User: The target is a DUF2017 domain-containing protein from Verrucomicrobiales.

Target sequence: MIVLPTLNGGIKLVIEREQDWDNLKSISDDAAEDFSKRFSLLMDEDSMWDEIVEPELKDQFSSQVEFVEKQVELAFDNSVDDFEEELPEILITEEESKIWYGALNQARLSFEEKFRKEIEDLKETGEIENREVVRALFRNQFYFRFQSQIMDHTMD

Starting minibinder: MSRRERRRILRGMLEQLREILAFLQQAKKYVRDSDVDDDDKISILFRIDAYINFVEEVMRVVERKLRQ

Backbone model:
């Protein structure tokens, strides 16, 4: 996938292969984990966070993930099936890029919580024993590169 | 709950979040200054940045509620 800046301060995604679509679709799947447990481990039990703050946070993060999911689905459904004829493109405004950054961040945090221990074990042995972990590692590297390009093109 | 009590709770939450954020920023500095291999530094720093972004989003929500 190629990420380019636009003249309007946004970005353009150029889809080069089927794997790029698979990676983009996986953002919402990976980001669907409930963040509430993550935050509640940082706050006191008697802070009333679950009554005052958590409902709005759930709505905000769910809205970010749903926006990205719908934008990917719409672009995929409208795309040409032949990459040799024309490469599909997704246009993301500067404001929308912040929504994408947030959704990517949630997907990466879910990866860290689910696979962190297994990845550290792989570094010590030098062997990959679980294909699910390997595929998750490649998705996480894709999210990392994509977030870095969003920062480089829009968050200066 | 009274508006005054709600605002006191929200200010308390914001203070705790600022302390967590300061801790995360200090952890980044520690990792940058360490003898850890460069590839591992990039990975660890990027993980810390994901948590910083999460904490900053939470702080924005708390600040927005304080303005209501």
């Amino acid at each position: 996938m190629i990420v380019l800046p636009t003249l309007n301060g946004g970005i353009k995604l150029v889809i080069e292969r089927e794997q790029d679509w698979d990676n983009l679709k996986s953002i919402s799947d990976d980001a669907a984990e409930d963040f509430s447990k993550r935050f509640s481990l940082l706050m006191d039990e008697d802070s009333m966070w679950d009554e005052i703050v958590e409902p709005e946070l759930k709505d905000q993060f769910s809205s970010q993930v749903e926006f990205v999911e719908k934008q990917v689905e719409l672009a995929f459904d409208n795309s040409v099936d032949d990459f040799e004829e024309e490469l599909p493109e997704i246009l993301i405004t500067e404001e929308e890029s912040k929504i994408w950054y947030g959704a990517l961040n949630q997907a990466r945090l879910s990866f860290e919580e689910k696979f962190r221990k297994e990845i550290e074990d792989l570094k010590e042995t030098g062997e990959i024993e679980n294909r699910e972990v390997v595929r998750a590692l490649f998705r996480n590297q894709f999210y990392f590169r994509f977030q870095s390009q969003i920062m480089d093109h829009t968050m200066d | 709950m009274s508006r005054r009590e709600r605002r006191r709770i929200l200010r308390g939450m914001l203070e705790q979040l600022r302390e967590i954020l300061a801790f995360l920023q200090q952890a980044k500095k520690y990792v940058r200054d360490s003898d850890v291999d460069d590839d591992d530094k990039i990975s660890i720093l990027f993980r810390i940045d994901a948590y910083i972004n999460f904490v900053e989003e939470v702080m924005r929500v708390v600040e927005r509620k304080l303005r209501q």

Model: All structures and binding effects discussed here are computed rather than measured.

User: Assume V62D is introduced into the binder. Is binding predicted to drop?

Model: Yes, it is predicted to drop. V62, in the binder's second helix, rests against target V53, and with aspartate there is no reliable bound arrangement to inspect. A charge probably suits this hydrophobic contact poorly. The starting design remains the current lead.

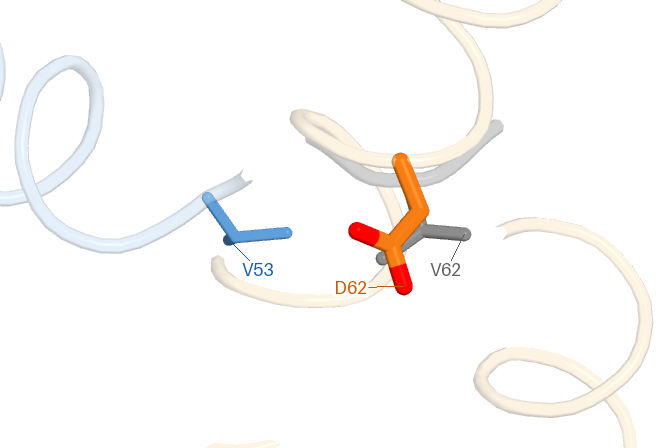
V62D beside target V53, with the old side chain gray, the new one orange and target residues blue. In every panel, a dashed line is a polar contact in that particular model; the discussion ignores those that don't recur across predictions.

User: Which direction does affinity move with I9H/M13I/N53Y?

Model: Sharply upward, in the prediction, and this mutant becomes the current lead. In the first helix, H9 lies against target M48, where isoleucine meets I52. I13 keeps methionine's contacts with target S47, W49 and I52 but gives up M43 and V53. In the second helix, Y53 adds target G102 to its contacts with Y101 and N105. Elsewhere, binder Q16 and Y51 gain packing against target D44 and F35 respectively, while binder V58 leaves target F39. A flat ring may fit well over the glycine, but the three mutations arrive together, so none can be singled out.

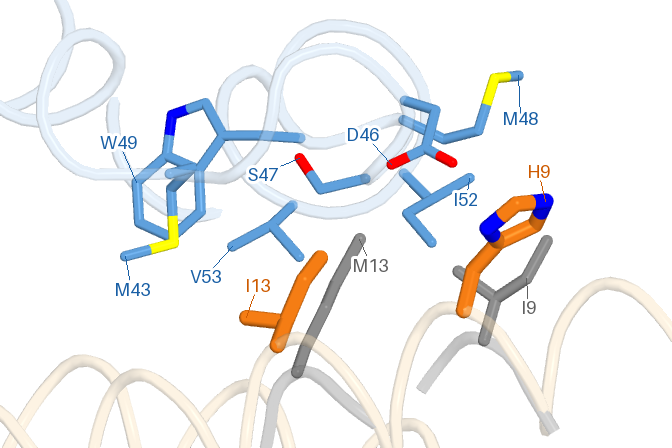
M13I and I9H with target M43, S47, M48, W49, I52 and V53.

User: Would you expect A50L to destabilise the complex?

Model: Yes, the complex is likely destabilised, so alanine stays. A50, in the second helix, touches target L109 and hydrogen-bonds through its backbone to target N105. Leucine keeps both and adds packing against target N105 and R108. However, binder R47, Y51 and E57 lose interactions with target E112, E113 and F61 respectively. The extra bulk may keep the helix from seating properly.

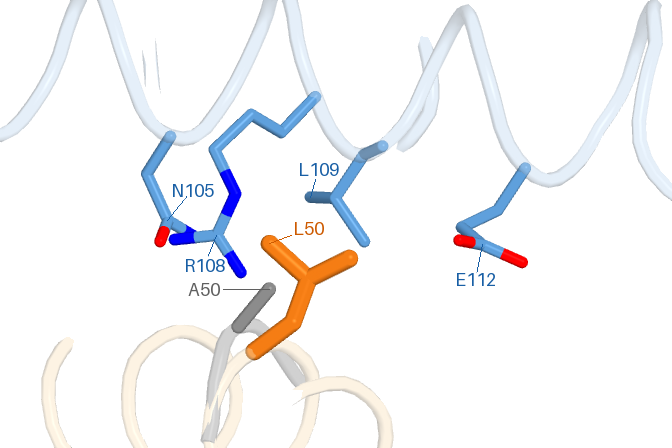
A50L among target N105, R108, L109 and E112.

User: If we introduce F46W, should we expect the binder to improve?

Model: No, expect no meaningful change. At this second-helix position, either ring lies against target F144, with a backbone hydrogen bond to target R108. Tryptophan also leans on that arginine, and binder R64 gains a hydrogen bond to target Q60. There seems to be room for a larger ring but no reward for it, and the current lead keeps F46.

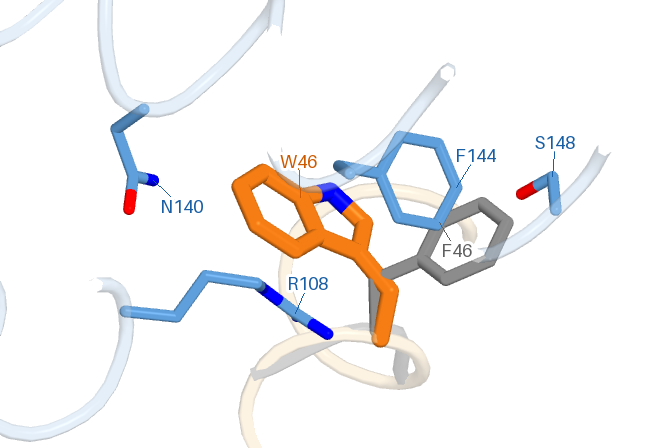
F46W with target R108, N140, F144 and S148.

User: With Q16R, would you call the result a stronger or weaker binder?

Model: Stronger, as modelled, and R16 joins the current lead. Glutamine at this first-helix position contacts target M43 and D44, hydrogen-bonding to the latter's backbone. Arginine keeps M43 and bonds to the backbone of target L42 instead, while binder I13 and L17 also come into contact with M43. Its longer reach may let the helix settle more closely against this part of the target.

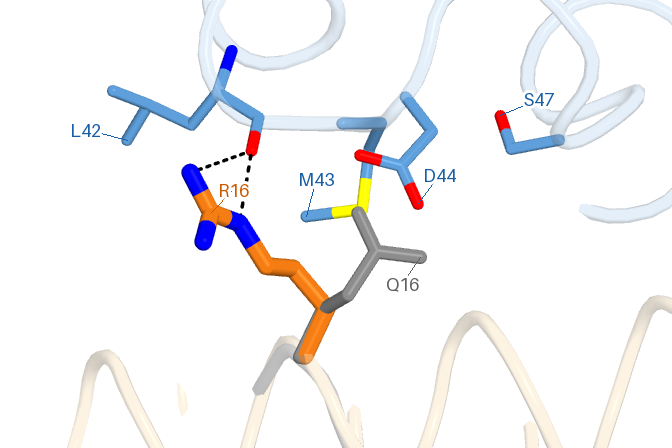
Q16R near target L42, M43, D44 and S47.

User: Determine whether binding rises after A50I/Y53H/V61A.

Model: No, predicted binding falls steeply, and the current lead stands. All three lie in the second helix. I50 reaches target R108 and E112 but loses the backbone hydrogen bond to N105. H53 offers a hydrogen bond to target Y101 in place of tyrosine's broad packing. A61 only grazes target L57 and Q60, where valine rests on E56. Crowding at one position and thinner packing at the others could all contribute.

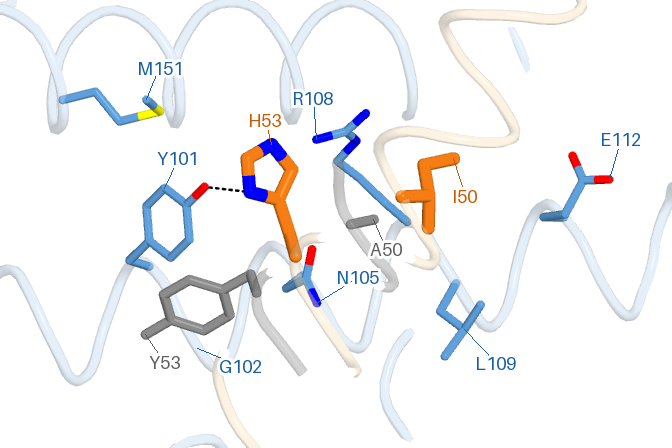
Y53H and A50I with target Y101, G102, N105, R108, L109 and E112.

User: Assume K65L is introduced. Is binding predicted to drop?

Model: No, it is predicted to rise, and L65 is carried forward. Near the end of the second helix, lysine forms a salt bridge with target E56 and a hydrogen bond to the backbone of target I52. Leucine gives up both, still touches E56 and adds target V53. Covering that hydrophobic side chain plausibly outweighs polar interactions that compete with water, even though a few contacts elsewhere disappear.

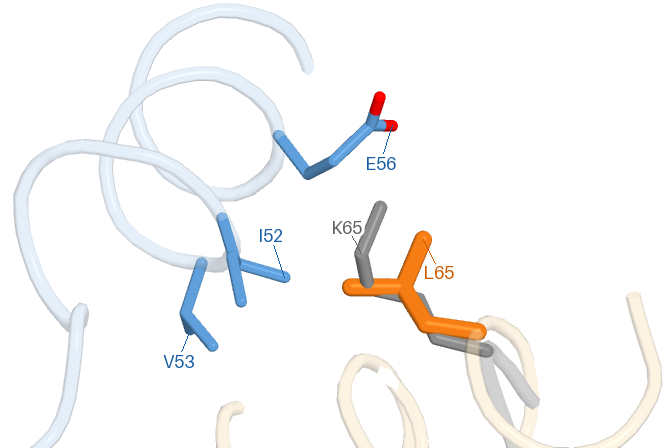
K65L beside target I52, V53 and E56.

User: Which direction does affinity move with A50L/V62T?

Model: Downward, by prediction, so neither is kept. L50 again presses against target N105, R108 and L109, while T62 retains little of valine's contact with target V53. A50L is already unfavourable alone in an earlier lead, so the cost of the more polar threonine is uncertain.

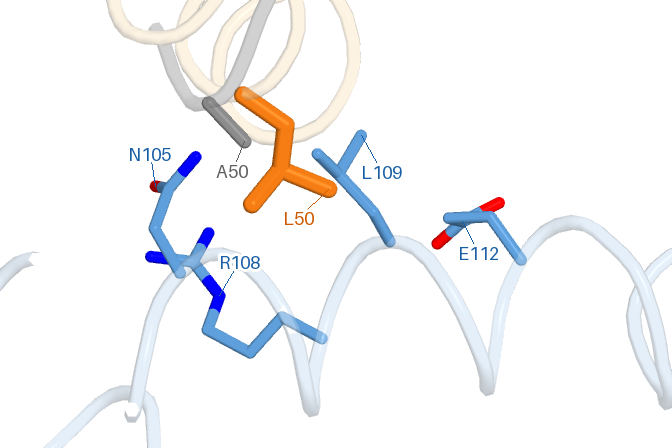
A50L, from the double mutant, with target N105, R108, L109 and E112.

User: Would you expect F46Y/L65V to destabilise the complex?

Model: Yes, the modelled complex is less stable, and the current lead is unchanged. Y46 has the same contacts as phenylalanine with target F144 and R108. V65 still touches target E56 but no longer reaches V53. That shorter reach is a plausible cause, although a penalty from tyrosine's hydroxyl cannot be excluded.

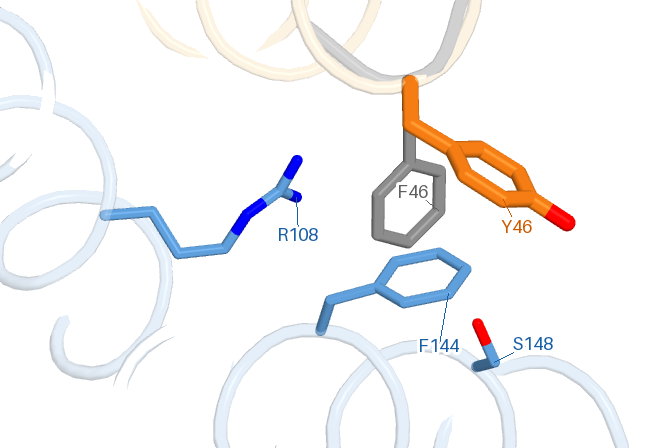
F46Y near target R108, F144 and S148.

User: If we introduce A50Y/V62A/L65V, should we expect an improvement?

Model: No, expect a large decline, with none of these retained. Y50 lies against target N105, R108 and L109 and hydrogen-bonds to the target's backbone, but binder F46 loses its bond to target R108, and binder R47 its packing against target E112. A62 still touches target V53, while V65 loses it. Bulk at position 50 may again disturb its neighbours, compounded by smaller side chains around target V53.

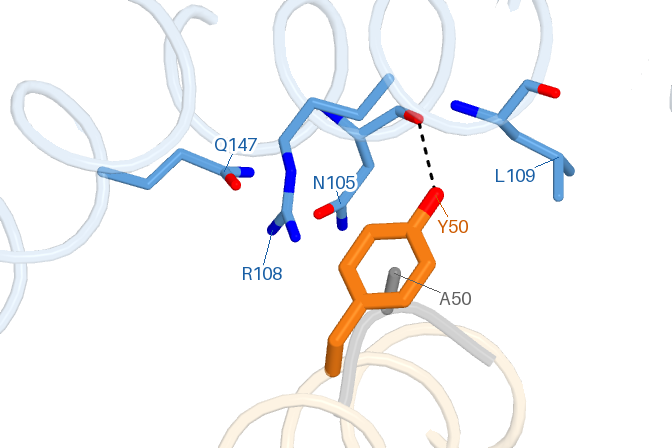
A50Y with target N105, R108, L109 and Q147.

User: With A50L alone in the current lead, would you call the binder stronger or weaker?

Model: Weaker, according to the prediction, so A50 remains. Leucine preserves the backbone bond to target N105 and adds packing against N105, R108 and L109. This time nothing is lost elsewhere, so the contacts do not explain the decline. A site too tight for leucine remains a reasonable inference.

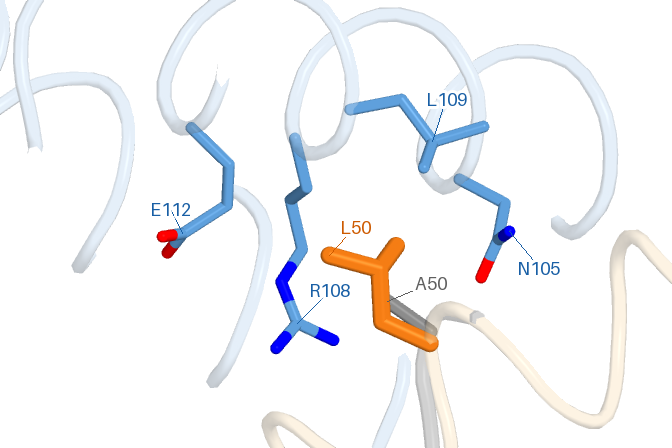
A50L alongside target N105, R108, L109 and E112.

User: Determine whether binding rises after R6K/R16Y.

Model: No, computed binding falls, and both arginines stay. K6, in the first helix, touches target I52 just as arginine does, and Y16 preserves the contacts with target L42 and M43. However, binder L17 loses target M43 and binder I20 loses target L42. Looser packing along this helix may outweigh a new salt bridge between binder R47 and target E120, though the two mutations cannot be separated.

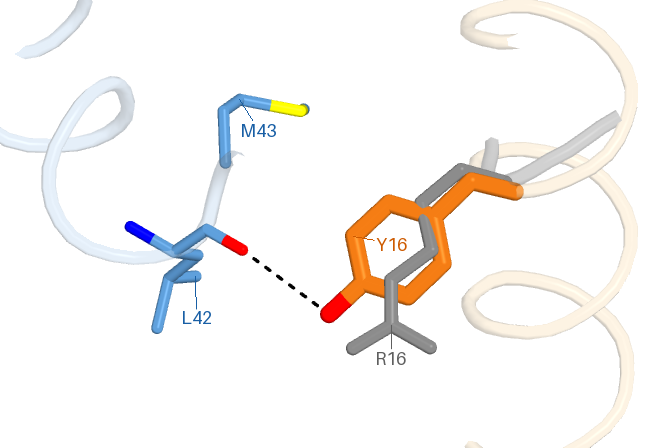
R16Y beside target L42 and M43.

User: Assume K41R is introduced. Is binding predicted to drop?

Model: No, it is predicted to stay level. Neither side chain makes lasting contact with the target from this second-helix position, and the charge is conserved, so the interface probably sees little difference. The current lead keeps K41.

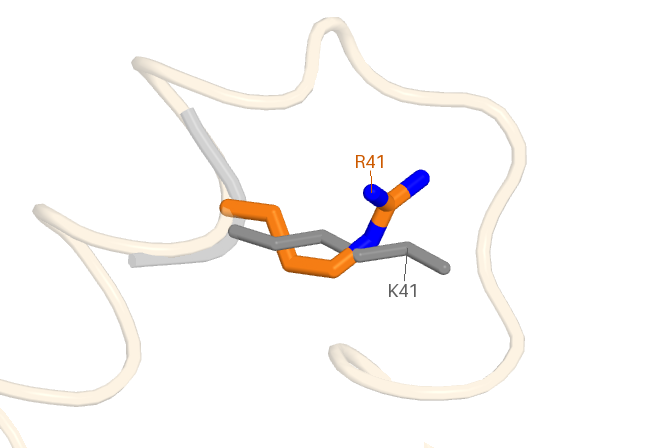
K41R, with no target residue close enough to be drawn.

User: Which direction does affinity move with A27L/Y51L/Y53N?

Model: Far downward, as computed, and the mutant is set aside. Position 27, in the first helix, has no stable target contact either way. In the second helix, L51 keeps target L109 but loses F35. N53 hydrogen-bonds to target Y101 and N105 but no longer covers G102. Every large gain involving position 53 brings tyrosine in, and both its replacements accompany large losses. That suggests the ring matters, although it never changes alone.

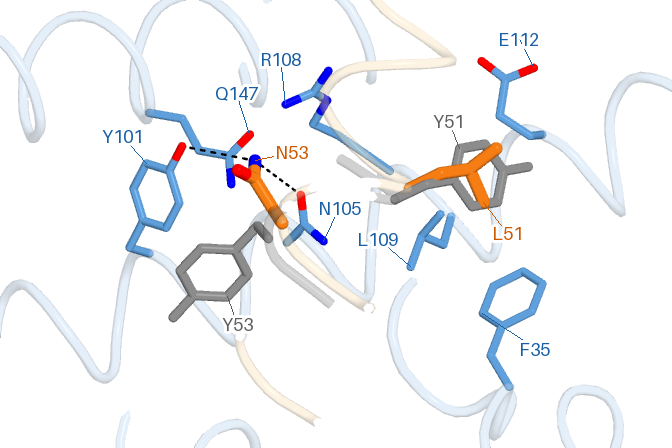
Y53N and Y51L with target F35, Y101, N105 and L109.

User: Would you expect F46M/F54L to destabilise the complex?

Model: No, it is likely stabilised, and both mutations enter the current lead. M46 preserves the contacts with target F144 and R108. L54, midway along the second helix, loses target S36 but stays among F35, F39, F61 and L109. Binder A50 and V58 gain packing against target L109 and F39 respectively, and binder E57 hydrogen-bonds to target Q64, although binder Y51 leaves target F35. Slimmer hydrophobic side chains may help the helix seat, but either mutation could be responsible.

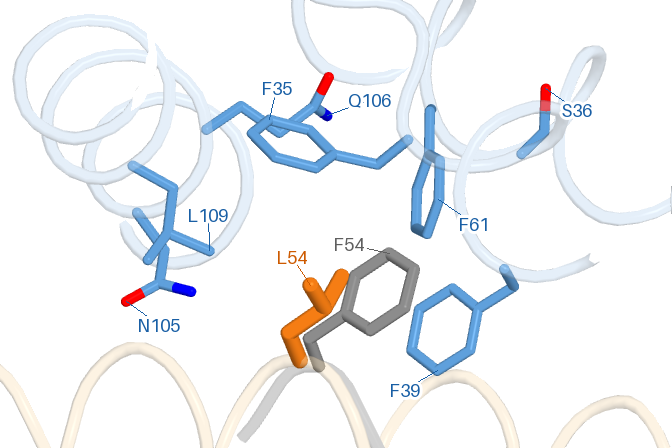
F54L among target F35, S36, F39, F61 and L109.

User: If we introduce R47Y, should we expect the binder to improve?

Model: No, expect about the same binding, so R47 stays. This second-helix arginine forms a salt bridge with target E112 but also sits near the positive charge of target K123. Tyrosine still rests against E112 while removing both the attraction and the repulsion, which may roughly cancel. Binder Y53 also loses target G102, so that contact alone seems not to be decisive.

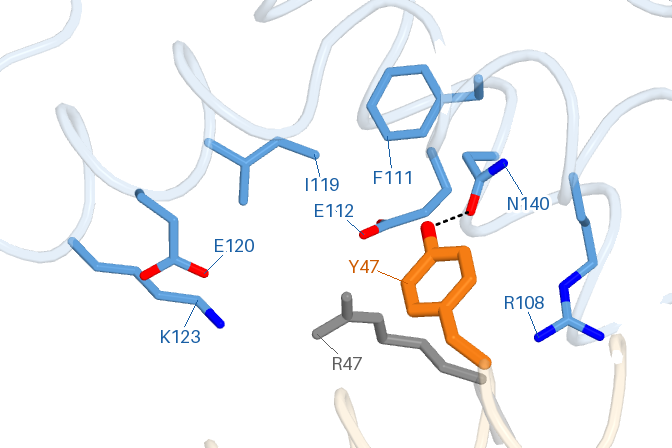
R47Y with target R108, E112, I119, E120 and K123.

User: Which design is best overall, and what does this target want from a binder?

Model: The best carries I9H/M13I/Q16R/F46M/N53Y/F54L/K65L and is predicted to bind far better than the start, with a confidently modelled interface.

Final sequence: MSRRERRRHLRGILERLREILAFLQQAKKYVRDSDVDDDDKISILMRIDAYIYLVEEVMRVVERLLRQ

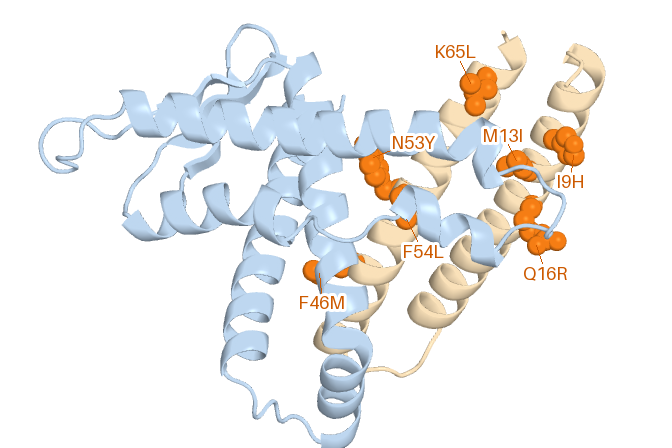
The final complex, with the target pale blue, the binder pale orange and side chains that differ from the start as orange spheres.

The predictions favour a largely hydrophobic face spread over two helices. On the first, binder H9, L10, I13 and L17 cover target F39 and the stretch from M43 to I52. Position 16 suits arginine, which in the final design bonds to the backbone of target L42 and forms a salt bridge with target D44.

On the second, they favour a hydrophobic residue at 46 against target F144, alanine at 50, tyrosines at 51 and 53, and leucine at 54 in the target's phenylalanine-rich patch. The evidence for 51, 53 and 54 comes only from combined mutations. Binder V62 and L65 cover target V53, while binder R64 pairs with target E56.

They disfavour bulk at 50, even when it adds contacts, and a negative charge at 62. Less certainly, they also argue against shortening L65 or replacing Y53 with a smaller polar residue.